# Changing a minibinder against a barstar domain protein

The target is a barstar (barnase inhibitor) domain-containing protein from Ensifer.

Target sequence: MKHLVIDCQGIATDADLWRRYLAVTNPVAGRDFGCNLDAFWDAVEGGGPGYPGRCKLTFKNAAALNHIKTGSGVSLLDALQNIARAATVVVIEFK

Starting binder sequence: MEKFIENLKKGKYLSKENVAILKEKKAQGVSLEDILKEFKEYMKDVKDEDLKFNILDYVKAYMER

Predicted complex (target, then binder):
């Protein structure tokens, strides 16, 4: 199983995160990736656009994401952690 | 499956439908070979080849768990 590391240091917006995600994972159909949490969920759980393949995906320096609010009001880190708990094929970790 | 394929033809991907199908098929003991054949047949009219590749790769990974 491949291991992919996304360094979250310096990320100020959700767009920064998705840009970095695409640069690191270079996924099939990445051009169709919606660059939002719903798109990320569909990609990692179900094989939608942006699916990175079976892998361990590590968000390093993930505390940086706590300062970014999502549409629901929770932090981007909290939202990603919720997705990580439900994902089955892509193993998602935070450091 | 029928609703999942209808949505794909409209350009909509709904991961919950795909995962629910796979969960049921795995519980029924359907082989990897058979479920890949089933998905390929269901998606034969879907034109987005990259998306079809993604879905089949995910199906393989899910069933091999």
């Amino acid at each position: 199983m491949k291991h992919l590391v996304i360094d979250c240091q310096g990320i100020a917006t959700d767009a920064d995160l998705w840009r970095r995600y695409l640069a690191v994972t270079n996924p099939v159909a990445g051009r169709d990736f919606g660059c939002n949490l719903d798109a990320f969920w569909d990609a990692v759980e179900g094989g939608g656009p942006g699916y990175p393949g079976r892998c361990k995906l590590t968000f390093k320096n993930a505390a940086a994401l706590n300062h970014i609010k999502t549409g629901s009001g929770v932090s981007l880190l909290d939202a990603l952690q919720n997705i990580a708990r439900a994902a089955t094929v892509v193993v998602i970790e935070f450091k | 499956m029928e609703k999942f394929i209808e949505n794909l033809k409209k350009g909509k991907y709904l991961s919950k439908e795909n995962v629910a199908i796979l969960k049921e098929k795995k519980a029924q003991g359907v082989s990897l070979e058979d479920i890949l054949k089933e998905f390929k047949e269901y998606m034969k009219d879907v034109k987005d080849e990259d998306l079809k590749f993604n879905i089949l790769d995910y199906v393989k990974a899910y069933m091999e768990r």

Every structure and every shift in binding described here is a computed prediction, and none has been measured.

## Lys10Asn, Tyr58Phe and Lys60Glu

The starting binder is the first parent sequence. Its Tyr58, in helix 4, hydrogen-bonds to target Glu45 and lies against Gly46, Gly47, Tyr51 and Val89. Binder Lys10 (helix 1) and Lys60 (helix 4) have no stable target partners.

Together the changes give a predicted loss, and the parent sequence stays. The mutant cannot be placed reliably on the target. Removing the hydroxyl that bonds to Glu45 may contribute, but the lysine replacements could matter too.

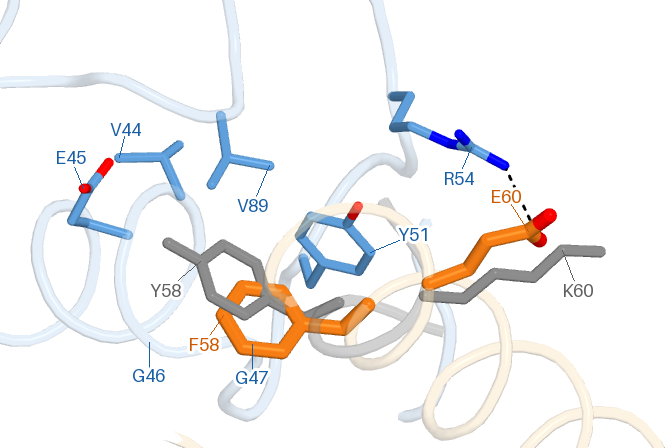
Tyr58Phe and Lys60Glu, with old side chains in gray, new ones in orange, and target residues including Glu45, Tyr51 and Val89 in blue. The close-ups each come from a single predicted structure, whose polar contacts are dashed; some don't hold up in repeat predictions, and the text doesn't count them.

## Tyr13Arg, Asn18Thr and Phe53Trp

Binder loop residue Tyr13 rests against target Asp42 and the glycine run from Gly46 to Gly48. Both it and binder Asn18 (helix 2) hydrogen-bond to the Gly46 backbone, while Phe53 (helix 4) touches target Val28.

Predicted affinity is about the same, and the changes are not kept. Arg13 only grazes target Asp42, Thr18 meets Gly46, and Trp53 stays on Val28. Binder Ser15 and Tyr58 lose their hydrogen bonds to target Glu45, but the binder's Leu14 backbone gains one to Asp42, so gains and losses may cancel.

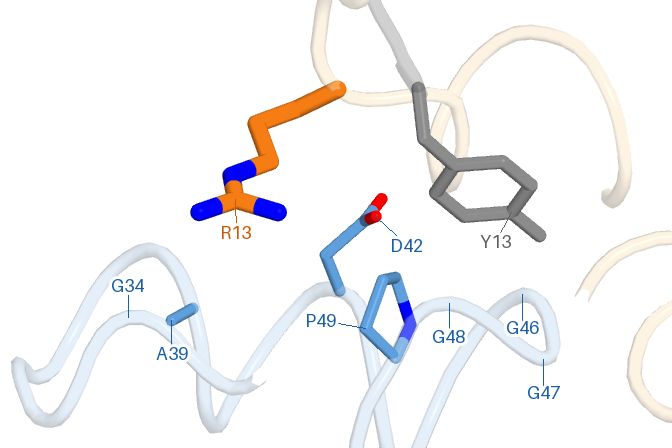
Tyr13Arg with target Asp42 and the loop from Gly46 to Pro49.

## Phe4Tyr, Ser15Pro and Tyr58Trp

Binder Ser15, in helix 2, hydrogen-bonds to target Trp41, Asp42 and the Glu45 backbone. Tyr58 also bonds to target Glu45, whereas Phe4, in binder helix 1, makes no lasting contact.

This mutant is superior by the score and becomes the parent sequence. Pro15 sits against target Trp41 and Glu45. Trp58 keeps the tyrosine's neighbors but hydrogen-bonds to the target's Val44 backbone, and Tyr4 stays out of contact. Binder Tyr13 and Asn18 lose their bonds to Gly46, Tyr13 reaches target Pro49, and binder Glu64 forms a salt bridge with target Arg54. The rigid proline and broad indole plausibly fit better, though this mutant alone cannot divide the credit.

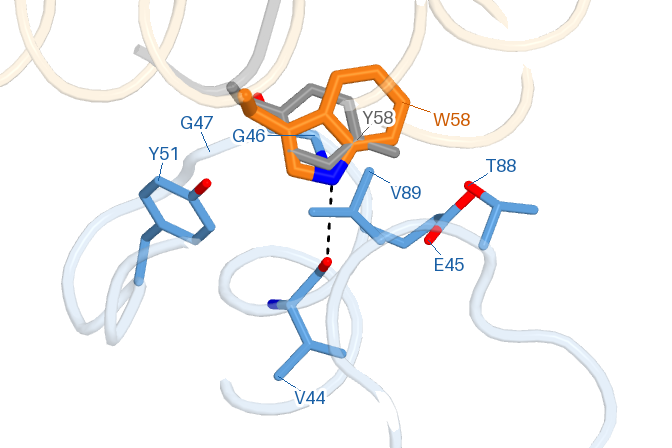
Tyr58Trp among target Val44 to Gly47, Tyr51 and Val89.

## Asp50Trp

Asp50, in binder helix 4, leans on target Val28.

The calculation strongly disfavors tryptophan here, and the change is dropped. No dependable bound arrangement emerges. A nonpolar neighbor does not guarantee room for a large ring, and aspartate near a helix's beginning often stabilizes it, so either crowding or a weakened helix could be responsible.

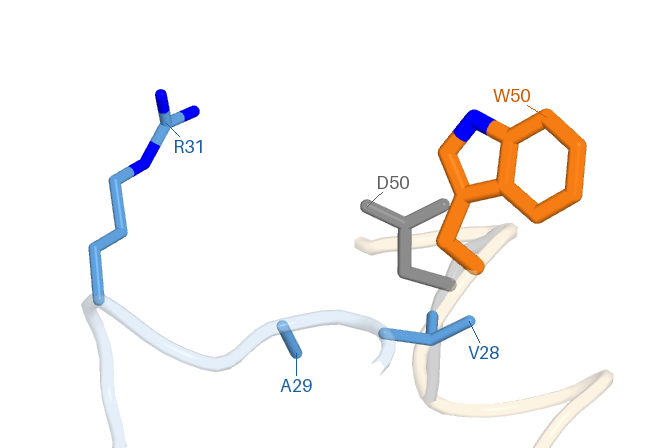
Asp50Trp near target Val28, Ala29 and Arg31.

## Lys16Arg, Leu51Lys and Asp57Ser

Binder Lys16 (helix 2) brushes target Trp41, and Leu51 (helix 4) brushes target Gly47. Further along helix 4, Asp57 hydrogen-bonds to target Tyr51.

The score is essentially unmoved, so the parent sequence stands. Arg16 lies against target Trp41 and forms salt bridges with Asp38 and Asp42. Lys51 meets target Asp32, while Ser57 scarcely reaches Tyr51. The new charge pairs may offset the lost hydrogen bond, or these polar contacts may all be worth little in competition with water.

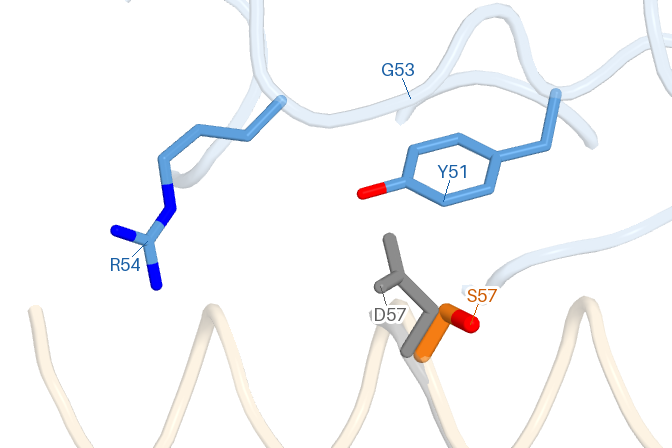
Asp57Ser beside target Tyr51, Gly53 and Arg54.

## Asn18Val

Asn18, in binder helix 2, originally bonded to target Gly46 but has no persistent contact in the parent sequence.

Valine brings a large predicted gain and is carried forward into a new parent sequence. It makes only glancing contact with Gly46, and the salt bridge from binder Glu64 to target Arg54 disappears, so the contacts do not explain the result. One possibility is that valine avoids the cost of stripping water from an unpaired amide. The similarly shaped threonine, tried earlier in combination, still carried a polar group.

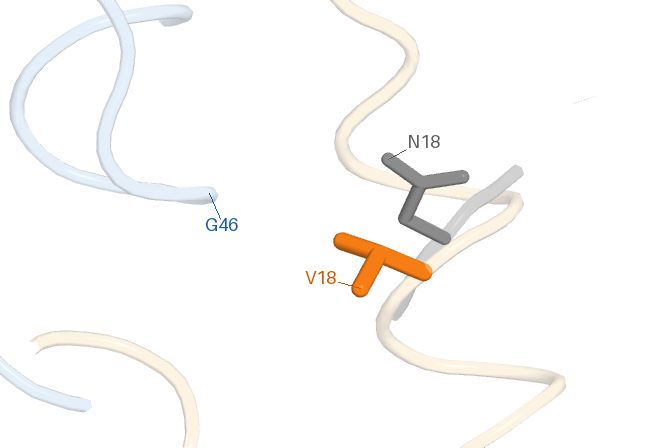
Asn18Val next to target Gly46.

## Asp48Gln, Ala61Leu and Glu64Arg

Binder loop residue Asp48 sits near the like charge of target Asp32. In helix 4, Ala61 nestles against target Arg54 and Val89, and Glu64 just reaches that arginine.

Predicted affinity is much lower, and the mutant is set aside. Gln48 and Arg64 have no stable partners, while Leu61 keeps the alanine's. Binder Tyr13 regains target Gly46 and Asp50 reaches target Ala29, but binder Pro15, Phe53 and Tyr62 lose touch with target Glu45, Val28 and Val89, respectively. Leucine's bulk may shift the binder, or Arg64 may repel Arg54, outweighing any relief near Asp32.

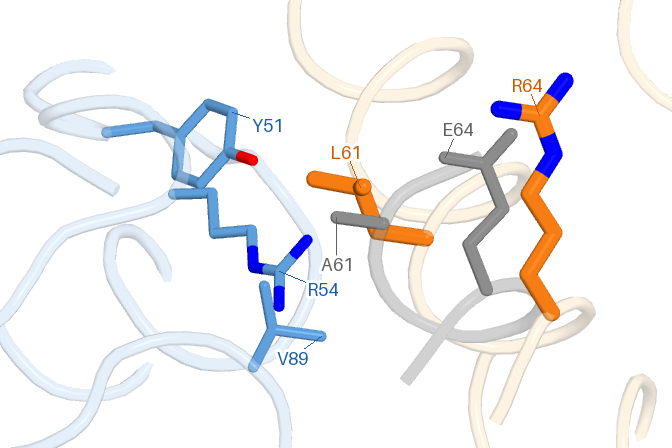
Ala61Leu and Glu64Arg with target Tyr51, Arg54 and Val89.

## Lys12Phe

Lys12 lies in the binder loop beside Tyr13, without a regular target contact.

The change is predicted to impair binding severely and is discarded. Phe12 skims target Gly48 and Pro49, while binder Tyr13 loses Pro49 and binder Pro15 loses both Trp41 and Glu45. The new ring seems to gain a marginal contact by dislodging its neighbors.

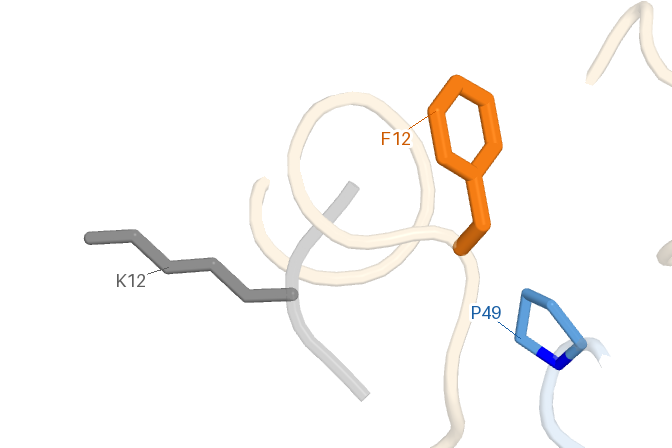
Lys12Phe near target Pro49, with the old binder laid onto the new pose.

## Ala61Glu

The methyl group of Ala61, in binder helix 4, contacts target Arg54 and Val89.

Glutamate produces a large predicted loss, so alanine remains. The calculation finds no convincing placement for this mutant. Although a salt bridge with Arg54 looks possible on paper, the site may be too tight for a longer side chain, which would also fit the mutant containing Leu61.

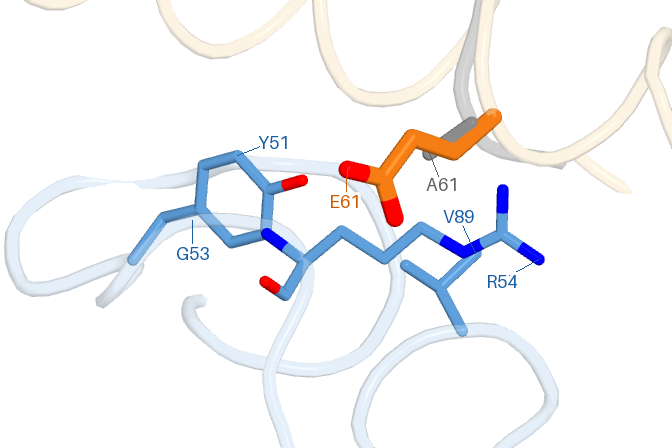
Ala61Glu laid onto the parent sequence's pose, with target Tyr51, Arg54 and Val89.

## Lys25Arg, Asn54Glu and Met63Tyr

Binder Asn54, in helix 4, hydrogen-bonds to the backbones of target Val28 and Gly48 and touches Gly47 and Tyr51. Binder Lys25 (helix 2) and Met63 (helix 4) have no settled contacts.

This mutant is far inferior by the score and is not adopted. Its position on the target is uncertain. Asn54Glu is the natural suspect, since glutamate is longer, charged and unable to donate hydrogen bonds, but its effect is not isolated.

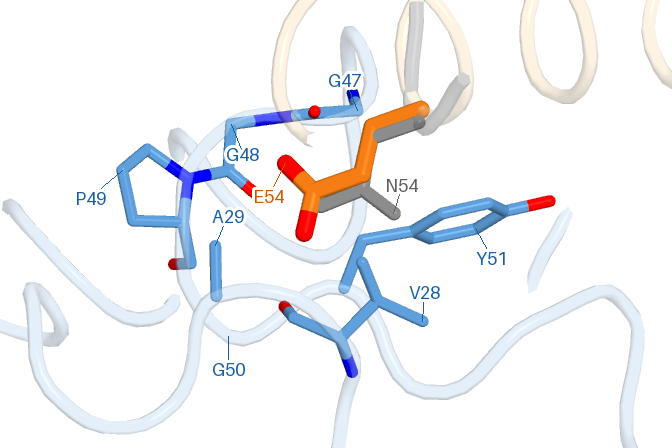
Asn54Glu overlaid on the parent sequence's pose, with target Val28, Gly48 and Tyr51.

## Tyr13His

In the parent sequence, the loop residue Tyr13 spans target Asp42, Gly48 and Pro49.

Histidine is heavily disfavored by the calculation, and tyrosine stays. His13 keeps Gly48 and gains a hydrogen bond to the target's Gly46 backbone, but it gives up Asp42 and Pro49, and binder Pro15 leaves target Trp41. The smaller ring may seat this region less well. Because arginine was tolerated earlier alongside other changes, the need for tyrosine may depend on its surroundings.

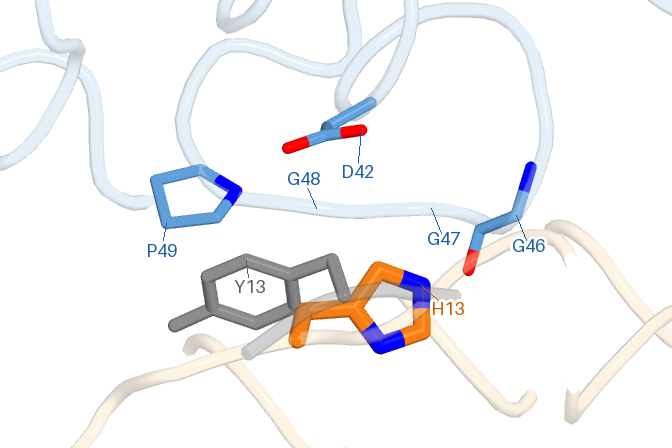
Tyr13His against target Asp42 and Gly46 to Pro49.

## Tyr42Lys, Asp57Glu and Trp58Ile

Binder Tyr42, in helix 3, makes no consistent contact. In helix 4, Asp57 bonds to target Tyr51, and Trp58 bonds to the target's Val44 backbone while covering Glu45 to Gly47, Tyr51 and Val89.

A large predicted loss follows, and none of the changes is kept. Lys42 stays out of contact, and Glu57 keeps the Tyr51 bond while reaching target Arg54. Ile58 loses Val44 and Glu45, and binder Asn54 loses its bond to target Val28. New links from binder Tyr62 to Glu45 and from binder Glu64 to Arg54 apparently do not compensate. Losing the indole is a likely cause, though not a proven one.

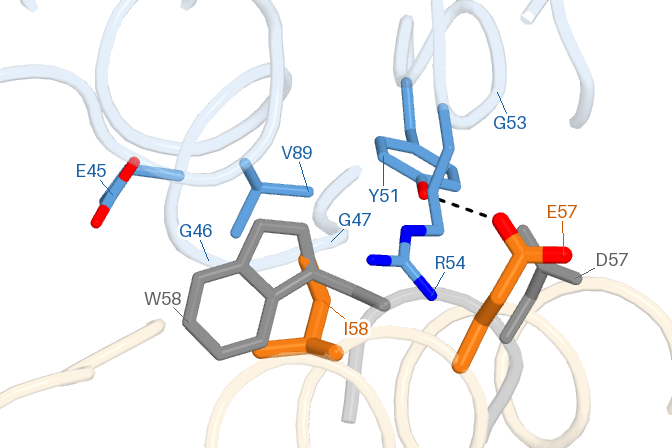
Trp58Ile and Asp57Glu with target Glu45, Tyr51, Arg54 and Val89.

## Asn54Met

From binder helix 4, Asn54 bridges two target loops through the backbones of Val28 and Gly48.

With methionine, predicted affinity is far lower, and the parent sequence is retained. There is no trustworthy complex to inspect, but this single change points to the asparagine itself. Backbone groups need polar partners when covered, and methionine probably cannot stand in for the short amide.

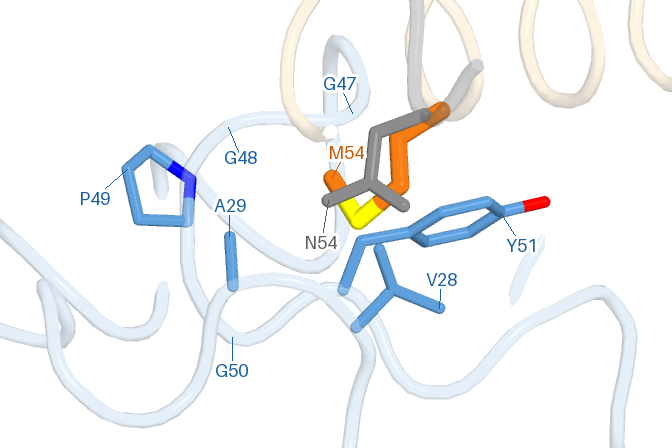
Asn54Met laid onto the parent sequence's pose, near target Val28, Gly48 and Tyr51.

## Trp58Tyr

This change restores the starting residue in binder helix 4, where Trp58 bonds to the target's Val44 backbone and lies across Glu45 to Gly47, Tyr51 and Val89.

The reversion is predicted to impair binding greatly, so tryptophan is kept. Tyr58 covers the same residues but hydrogen-bonds to target Glu45 and Thr88 instead. The indole's larger surface and its bond to a relatively fixed backbone group may be worth more than these side-chain bonds.

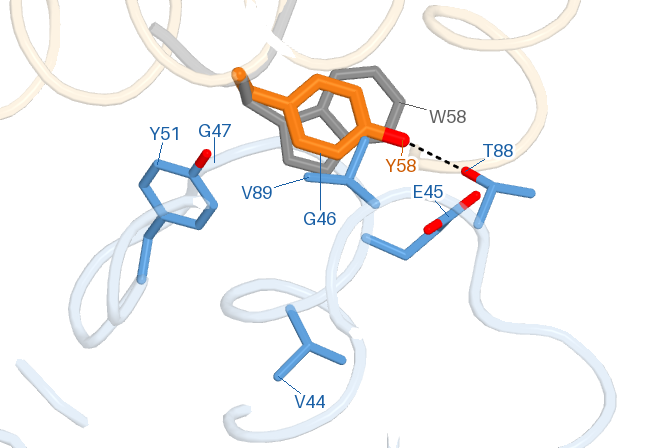
Trp58Tyr among target Val44, Glu45, Tyr51, Thr88 and Val89.

## Tyr13His, Asp50Phe and Asp57Phe

Binder loop residue Tyr13 contacts target Asp42, Gly48 and Pro49. In helix 4, Asp50 touches target Val28 and Asp57 bonds to target Tyr51.

By the score this mutant is markedly inferior, and it is dropped. No bound geometry is well supported. Tyr13His was already costly alone, and Phe50 recalls the disfavored Trp50, so little can be concluded about Phe57.

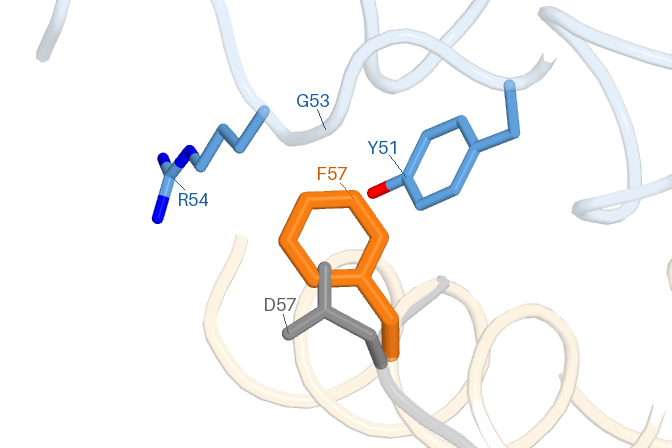
Asp57Phe superimposed on the parent sequence's pose, with target Tyr51, Gly53 and Arg54.

## Tyr13Gln, Asn54Asp and Asp57Gly

The binder's Tyr13 loop meets target Asp42, Gly48 and Pro49, while helix 4 supplies hydrogen bonds from Asn54 to target Val28 and Gly48 and from Asp57 to target Tyr51.

The calculation strongly disfavors the combination, leaving the parent sequence in place. How the mutant would sit is unresolved. Glutamine removes a ring, aspartate keeps asparagine's shape but lacks its hydrogen-bond donor, and glycine tends to weaken helices. Any of these could contribute.

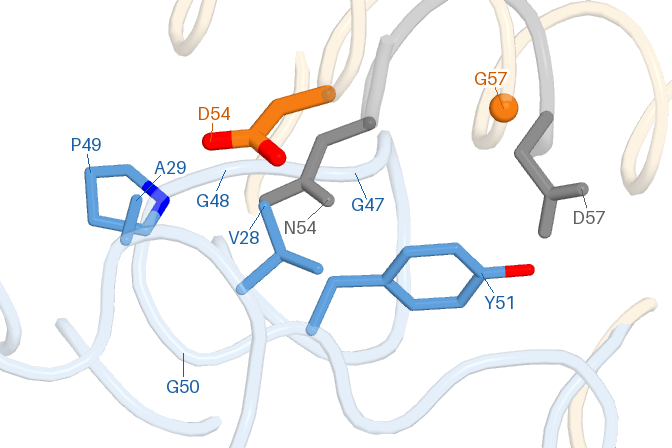
Asn54Asp and Asp57Gly laid onto the parent sequence's pose, with target Val28, Gly48 and Tyr51.

## Pro15Ser

Pro15, in binder helix 2, rests against target Trp41 and Glu45. Serine is the residue it replaced.

Going back gives a large predicted loss, and proline stays. Ser15 hydrogen-bonds to target Trp41 and Asp42, and binder Tyr13 gains bonds to the target's Gly46 and Gly47 backbones. Such bonds may merely replace bonds to water, whereas proline probably offers useful nonpolar contact and stiffens the start of the helix.

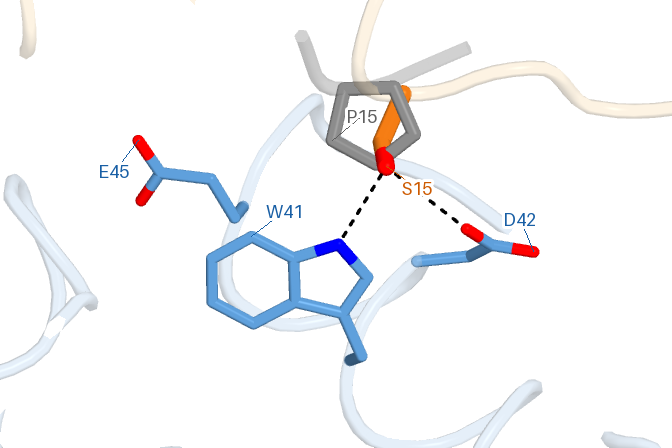
Pro15Ser beside target Trp41, Asp42 and Glu45.

## The resulting binder and what the target wants

The best design carries Phe4Tyr, Ser15Pro, Asn18Val and Tyr58Trp. Its predicted affinity is far higher than the starting binder's, and its interface is modelled with confidence.

Final sequence: MEKYIENLKKGKYLPKEVVAILKEKKAQGVSLEDILKEFKEYMKDVKDEDLKFNILDWVKAYMER

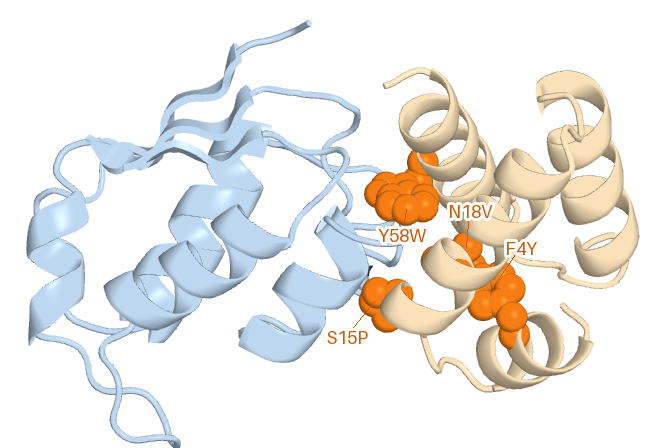
The whole final complex, with the target in pale blue, the binder in pale orange and the side chains that differ from the start as orange spheres.

The predictions favor a binder that fits closely around the target's glycine-rich loop. In binder helix 4, they favor tryptophan at 58 to cover that loop and bond to the target's Val44 backbone, asparagine at 54 to bridge target Val28 and Gly48, and a small residue at 61. Elsewhere in the binder they favor tyrosine at 13, proline at 15 and nonpolar valine at 18. Tyr4 has no demonstrated role.

Binder Asp50 and Phe53 add contacts at target Val28, Asp57 at target Tyr51, and Tyr62 and Arg65 around target Thr88. Of these positions, 53 and 57 each tolerated a replacement in combination, while 62 and 65 are untested.

The calculation disfavors large rings at binder positions 12 and 50, glutamate at 61, and losing the amide at 54. Nor does it reliably reward extra hydrogen bonds or salt bridges, especially when they come at the expense of the fit of Tyr13, Pro15 or Trp58.